# A helical minibinder against a TerB family protein

A tyrosine sits in the loop at the tail of our target, a bacterial tellurite resistance protein of the TerB family, beside a stretch of helical surface. The starting design, a 70-residue minibinder, lays its first and third helices across this site.

Target sequence, possibly a single domain of the protein: MPPLSELGKFKRLAELFVLAMKVNLTITHEQHQMAIYCLTEYGLSEHQAESFLNSGFEKLERGLIRNPELVMQAVADAFRPRDHGYILSQIQAILETQPITEEVQKFFDRCCEYLYHEM

Starting design: MDELREALTKAFMQVFKSGDERFLEEVLSRLQAIYEALSARERDEDEEQVLRFIEFIIGQVKRKIKRLRQ

Nothing here is measured: the structures are predictions, and every verdict on binding is inferred from them. Each design is built on the best one so far, which we call the parent, and is compared with it.

## 1. Q49N and F53M

For the Q49N, F53M variant, predicted binding stays about level. Both positions lie on the binder's helix 3. Gln49 hydrogen-bonds to the target's Asp83, while the shorter Asn finds no steady partner. Phe53 rests on the target's Gly85, Tyr86 and Ser89, and Met keeps only Tyr86. The lost contacts appear dispensable, unless the substitutions offset each other. The parent stays.

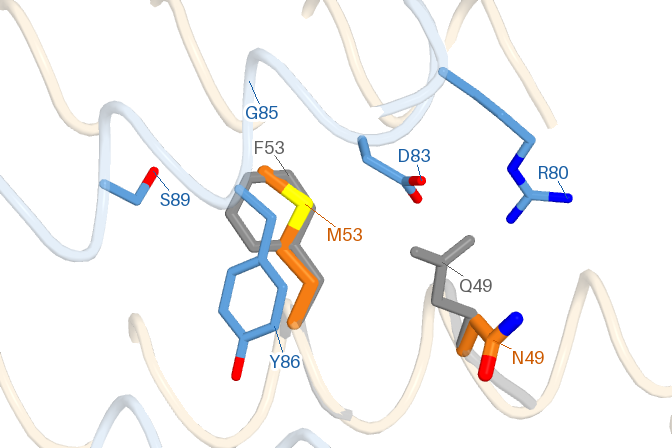
Q49N and F53M near target Asp83, Gly85, Tyr86 and Ser89, with old side chains gray, new ones orange and target residues blue. Dashes in these pictures mark polar contacts in a single prediction; the description keeps to bonds found in a majority of the models.

## 2. E6A and K10F

Once E6A and K10F are introduced, the modelled interaction weakens sharply. In the parent, these helix 1 residues hold the target's tail: Glu6 lies against Glu118 and Met119 and hydrogen-bonds to the Met119 backbone, while Lys10 leans on Tyr116. The variant has no reliable placement. Ala cannot make that hydrogen bond and Phe may be too rigid to replace Lys, but we cannot separate the effects. Neither is kept.

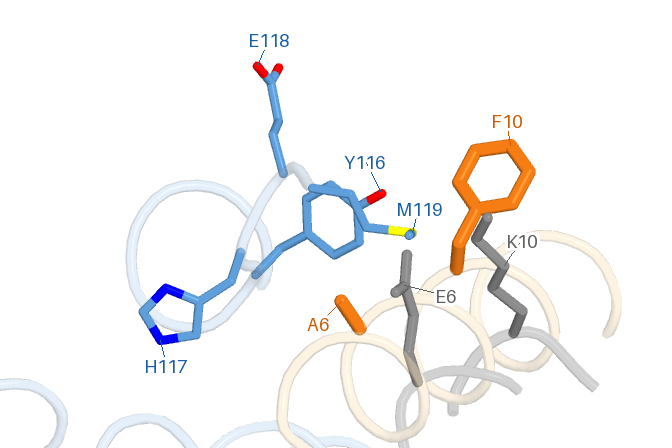
E6A and K10F beside target Tyr116, Glu118 and Met119.

## 3. F12L

At a glance, F12L seems to hurt predicted binding. Phe12, on helix 1, contacts the target's Ser89 and Gln92, with a backbone hydrogen bond to the latter. Leu touches both and adds Leu88, but the hydrogen bond goes. Elsewhere, binder Met13 trades the target's Phe108 for Cys112, and binder Lys64 loses its salt bridge to Glu96. The cost may lie in these knock-on changes more than in the missing ring. We keep Phe.

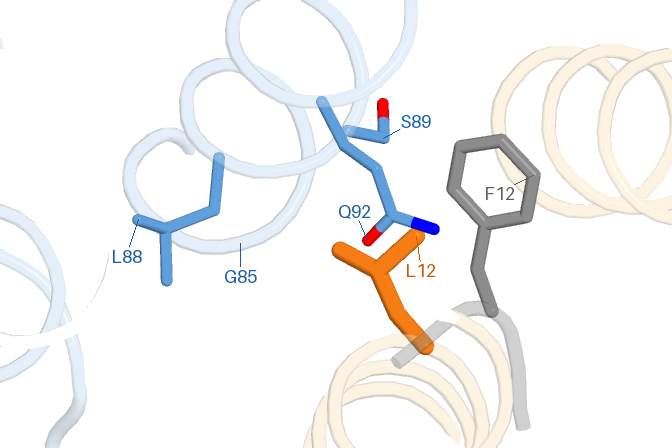
F12L with target Leu88, Ser89 and Gln92.

## 4. R5Y and F16I

In the R5Y, F16I variant, computed recognition of the target is poorer than in the parent. Tyr5 still lies against the target's Arg82 and removes a like-charge pairing, but lacks the hydrogen bond Arg5 makes to that residue's backbone. Further along helix 1, Phe16 nestles among the target's Gln92, Leu95, Glu96, Ile100 and Phe108, whereas Ile reaches only Phe108. The binder shifts, losing some of its hold on the tail. An underfilled pocket is plausible, though Tyr5 may contribute, and both are dropped.

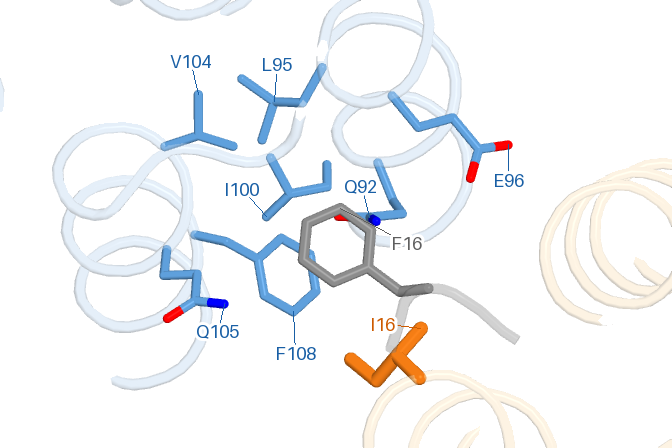
F16I amid target Gln92, Leu95, Glu96, Ile100 and Phe108.

## 5. R5H and E6Q

R5H with E6Q is predicted to reduce affinity greatly relative to the parent. His is shorter than the Arg that reaches the backbone of target Arg82, and Gln keeps the shape of Glu6 beside the target's tail but not its charge. Either could loosen the start of helix 1; with no trustworthy pose, we cannot say which. The parent stands.

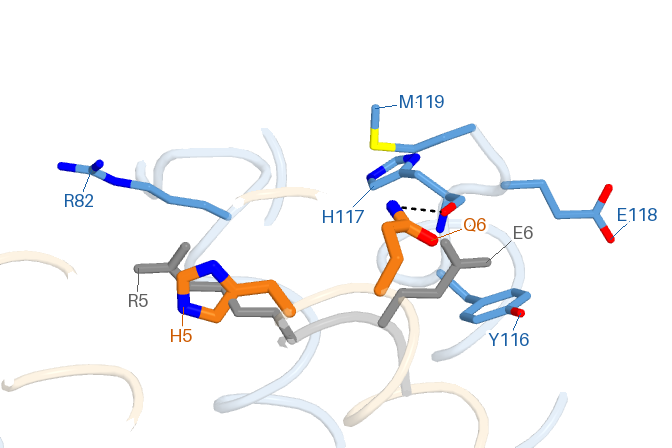
R5H and E6Q with target Arg82, Glu118 and Met119.

## 6. E6D and F53M

From what the model says, E6D with F53M likely enhances binding. Asp6 keeps the negative charge and still touches the target's Met119, but gives up Glu118 and the backbone hydrogen bond. Met53 again contacts only the target's Tyr86. Both make fewer contacts than before, so the contacts do not explain the gain. The level result in design 1 hints that Asp6 matters, but Q49N was present there. This pair becomes the parent.

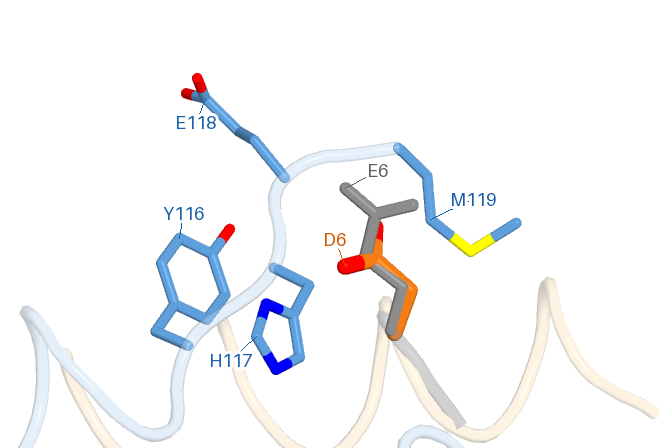
E6D beside target Tyr116, Glu118 and Met119.

## 7. D46Y

For the D46Y variant, predicted binding strength falls steeply. Asp46, on helix 3, forms a salt bridge with the target's Arg82, and with Tyr there the binder finds no convincing seat. Tyr removes the charge but also adds a large ring where a short polar group sat, and poor accommodation of that ring may be the trouble. Asp46 stays.

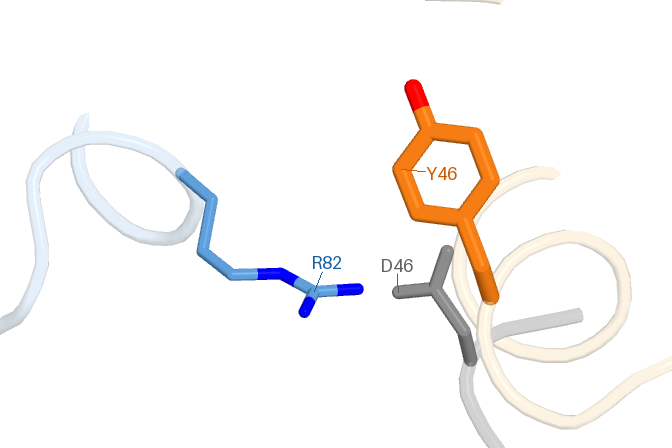
D46Y next to target Arg82.

## 8. M13V and R52E

With M13V and R52E introduced, the computed interaction is much weaker, and the pose becomes uncertain. Met13, on helix 1, lies against the target's Phe108 and Tyr116, a span that short, branched Val probably cannot cover. Arg52, on helix 3, only grazes the target's Glu41 and Tyr86, but Glu there would put one acid near another. Either or both could be responsible, and neither goes forward.

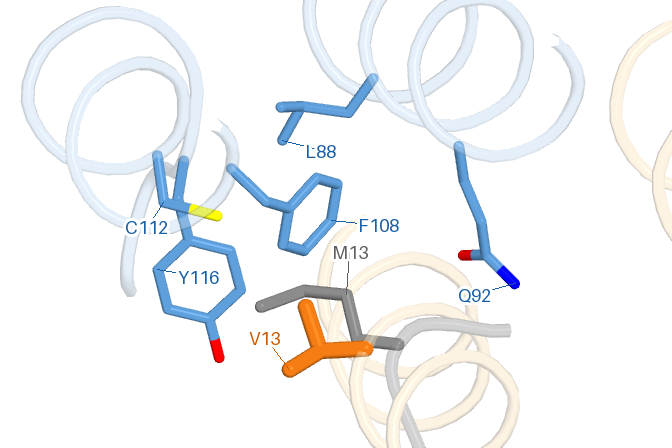
M13V with target Phe108, Cys112 and Tyr116.

## 9. K10W

On a first reading, K10W seems to lower predicted affinity. Binder Lys10 packs against the target's Tyr116, while Trp, for all its surface, hardly reaches it. A flexible chain can presumably settle along the tyrosine ring in a way the rigid indole cannot, which would also fit the Phe in design 2. We retain Lys.

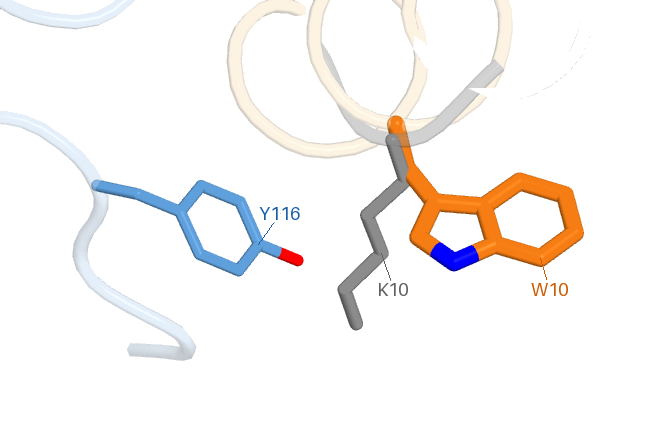
K10W beside target Tyr116.

## 10. D6N and T9Y

In the D6N, T9Y variant, modelled recognition is far poorer than in the parent, with no dependable pose. Asn neutralizes binder position 6 beside the target's Met119. Thr9 sits against the target's Gly85 and Tyr116, and since a glycine lets the binder helix approach closely, there may be no room for Tyr. We cannot apportion the loss, and both are discarded.

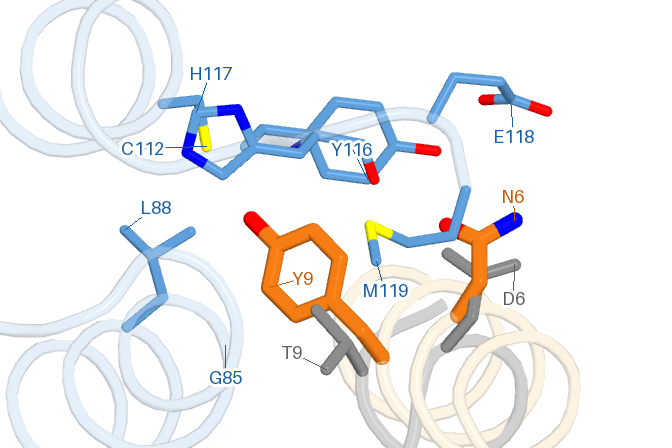
D6N and T9Y with target Gly85, Tyr116 and Met119.

## 11. K64Q

K64Q, compared with the parent, is expected to cut affinity severely. Lys64, late in helix 3, forms a salt bridge with the target's Glu96. Gln is polar but uncharged, and the variant no longer docks convincingly. As this is the only substitution, it suggests that the charge pair helps secure this end of the interface. Lys64 remains.

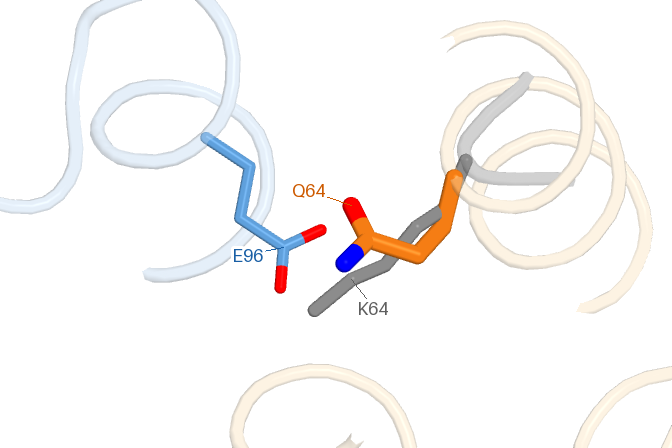
K64Q near target Glu96, with the variant laid onto the parent's pose.

## 12. D2Q and M13Q

By the model's account, D2Q with M13Q likely diminishes binding a great deal, leaving the placement unresolved. Binder Asp2 touches the target's Met119 at the edge of the site. Gln13 approximates the length of Met but would bring a polar amide against the target's Phe108 and Tyr116. That looks the likelier problem, although D2Q is not tested alone. The parent is unchanged.

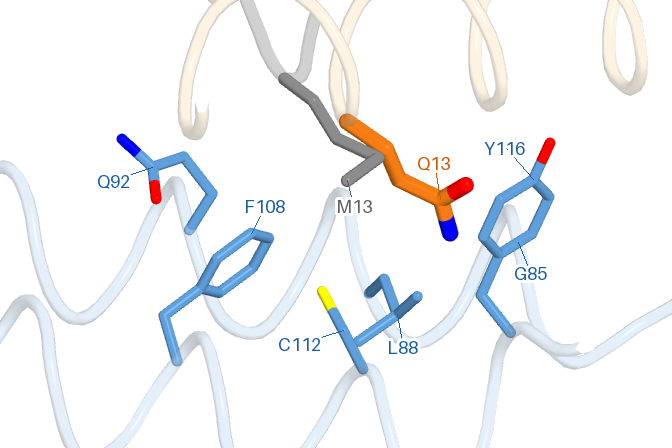
M13Q with target Phe108, Cys112 and Tyr116.

## 13. R5L and T9S

For the R5L, T9S variant, predicted binding drops heavily, and no credible pose emerges. Leu removes the like charge that binder Arg5 brings near the target's Arg82, along with its reach and hydrogen-bonding ability. Ser lacks the methyl group of Thr9, which may help fill the space by the target's Gly85 and Tyr116. Whichever matters more, relieving the repulsion is not enough here. Both are set aside.

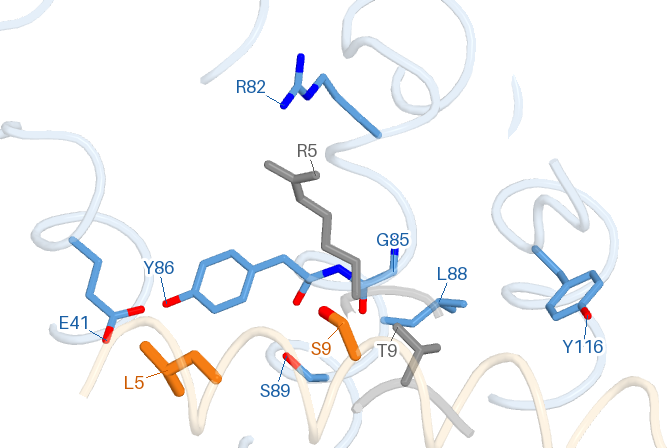
R5L and T9S with target Arg82, Gly85 and Tyr116.

## 14. F12V and R52K

Once F12V and R52K are in place, the modelled interaction strengthens. Val12 keeps contact with the target's Ser89 and Gln92, though not the backbone hydrogen bond. Where Arg52 only brushed the target's Glu41, Lys forms a salt bridge and hydrogen-bonds to its backbone. Binder Asp6 also gains a hydrogen bond to Tyr116, and Met13 adds Cys112.

The new charge pair is an attractive explanation, but compact Val may also seat helix 1 better than Leu did. Both pass into the new parent.

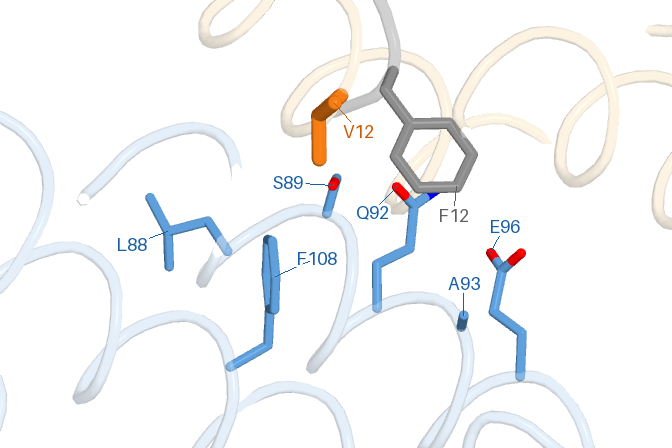
F12V with target Ser89 and Gln92.

## 15. F16N and R63M

The quick verdict on F16N with R63M is that it seems to hurt predicted binding badly. Asn16 hydrogen-bonds to the target's Gln92 and Gln105 and still touches Phe108, but abandons Leu95, Glu96, Ile100 and Val104. Binder position 63 is marginal either way, Arg skimming the target's Met34 and Met skimming Glu96. As with Ile in design 4, the likely cost is an emptier hydrophobic pocket, which polar contacts apparently do not repay. Neither substitution is isolated, and neither is kept.

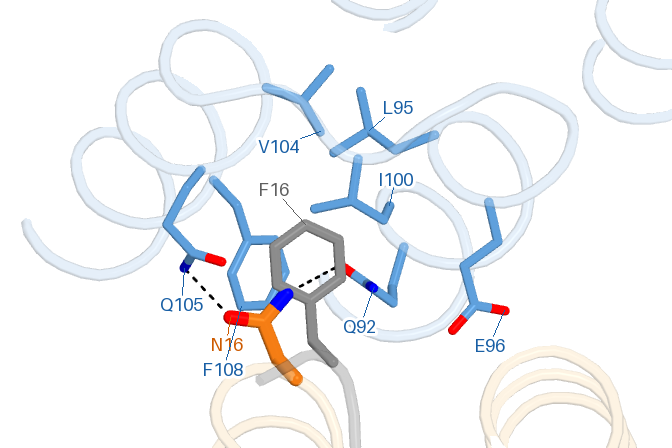
F16N among target Gln92, Leu95, Ile100, Val104, Gln105 and Phe108.

## 16. Q60N

In the Q60N variant, computed recognition improves over the parent. Gln60, on helix 3, simply rests on the target's Ala93. Asn keeps that contact, packs against Gln92, and hydrogen-bonds to both Gln92 and the Ser89 backbone. One methylene fewer seems to put the amide at the right distance from the target helix. Nearby, binder Arg63 settles onto Met34, and binder Arg67 switches its salt bridge from Glu96 to Glu30. This becomes the parent.

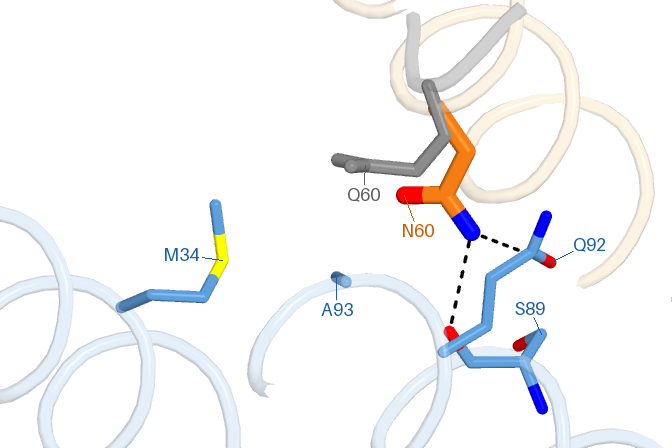
Q60N with target Ser89, Gln92 and Ala93.

## 17. D46N

D46N, set against the parent, is predicted to leave affinity about the same. The salt bridge to the target's Arg82 disappears, and Asn makes only a glancing contact. The charge therefore looks dispensable, which points to bulk or shape as the problem with Tyr in design 7. With no clear gain, Asp46 stays.

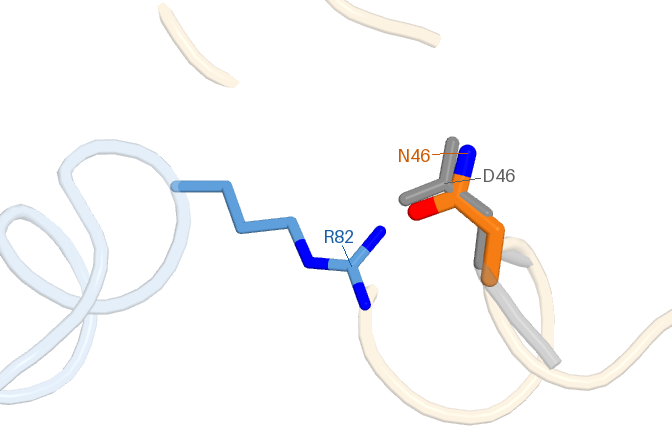
D46N next to target Arg82.

## What this target wants

The best binder is design 16, carrying E6D, F12V, R52K, F53M and Q60N. Its interface is confidently modelled, and it is predicted to bind far better than the starting design.

Final sequence: MDELRDALTKAVMQVFKSGDERFLEEVLSRLQAIYEALSARERDEDEEQVLKMIEFIIGNVKRKIKRLRQ

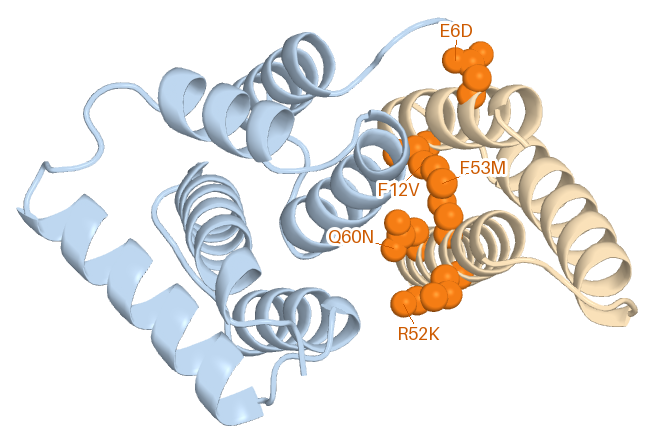
The final complex, with the target pale blue, the binder pale orange and the side chains that differ from the start as orange spheres.

On the binder's helix 1, the predictions favor a large aromatic at 16 for the pocket around the target's Leu95, Ile100 and Phe108, and a long nonpolar Met13 across Phe108, Cys112 and Tyr116. Beside the target's tail they favor Asp6, compact Thr9 and flexible Lys10, with Arg5 retained near Arg82. Val12 suffices against Ser89 and Gln92. Except for Lys10, these preferences rest on paired substitutions.

On helix 3, the best-supported choices are Lys64 opposite the target's Glu96 and the short amide of Asn60 against Ser89 and Gln92. Lys52 by the target's Glu41 and Met53 on Tyr86 each arrive with a partner, and in the final model Lys52 keeps only its hydrogen bond to the Glu41 backbone. Position 46 accepts a small polar residue, charged or not. Binder Phe56 packs broadly among the target's Tyr37, Cys38, Tyr86, Ser89, Gln90 and Ala93, but is never varied.

The predictions argue against Trp at binder position 10, Leu at 12, Tyr at 46 and Gln in place of Lys64. More tentatively, they disfavor smaller or polar side chains at 13 and 16, loss of the acid at 6, bulk at 9 and an acid at 52.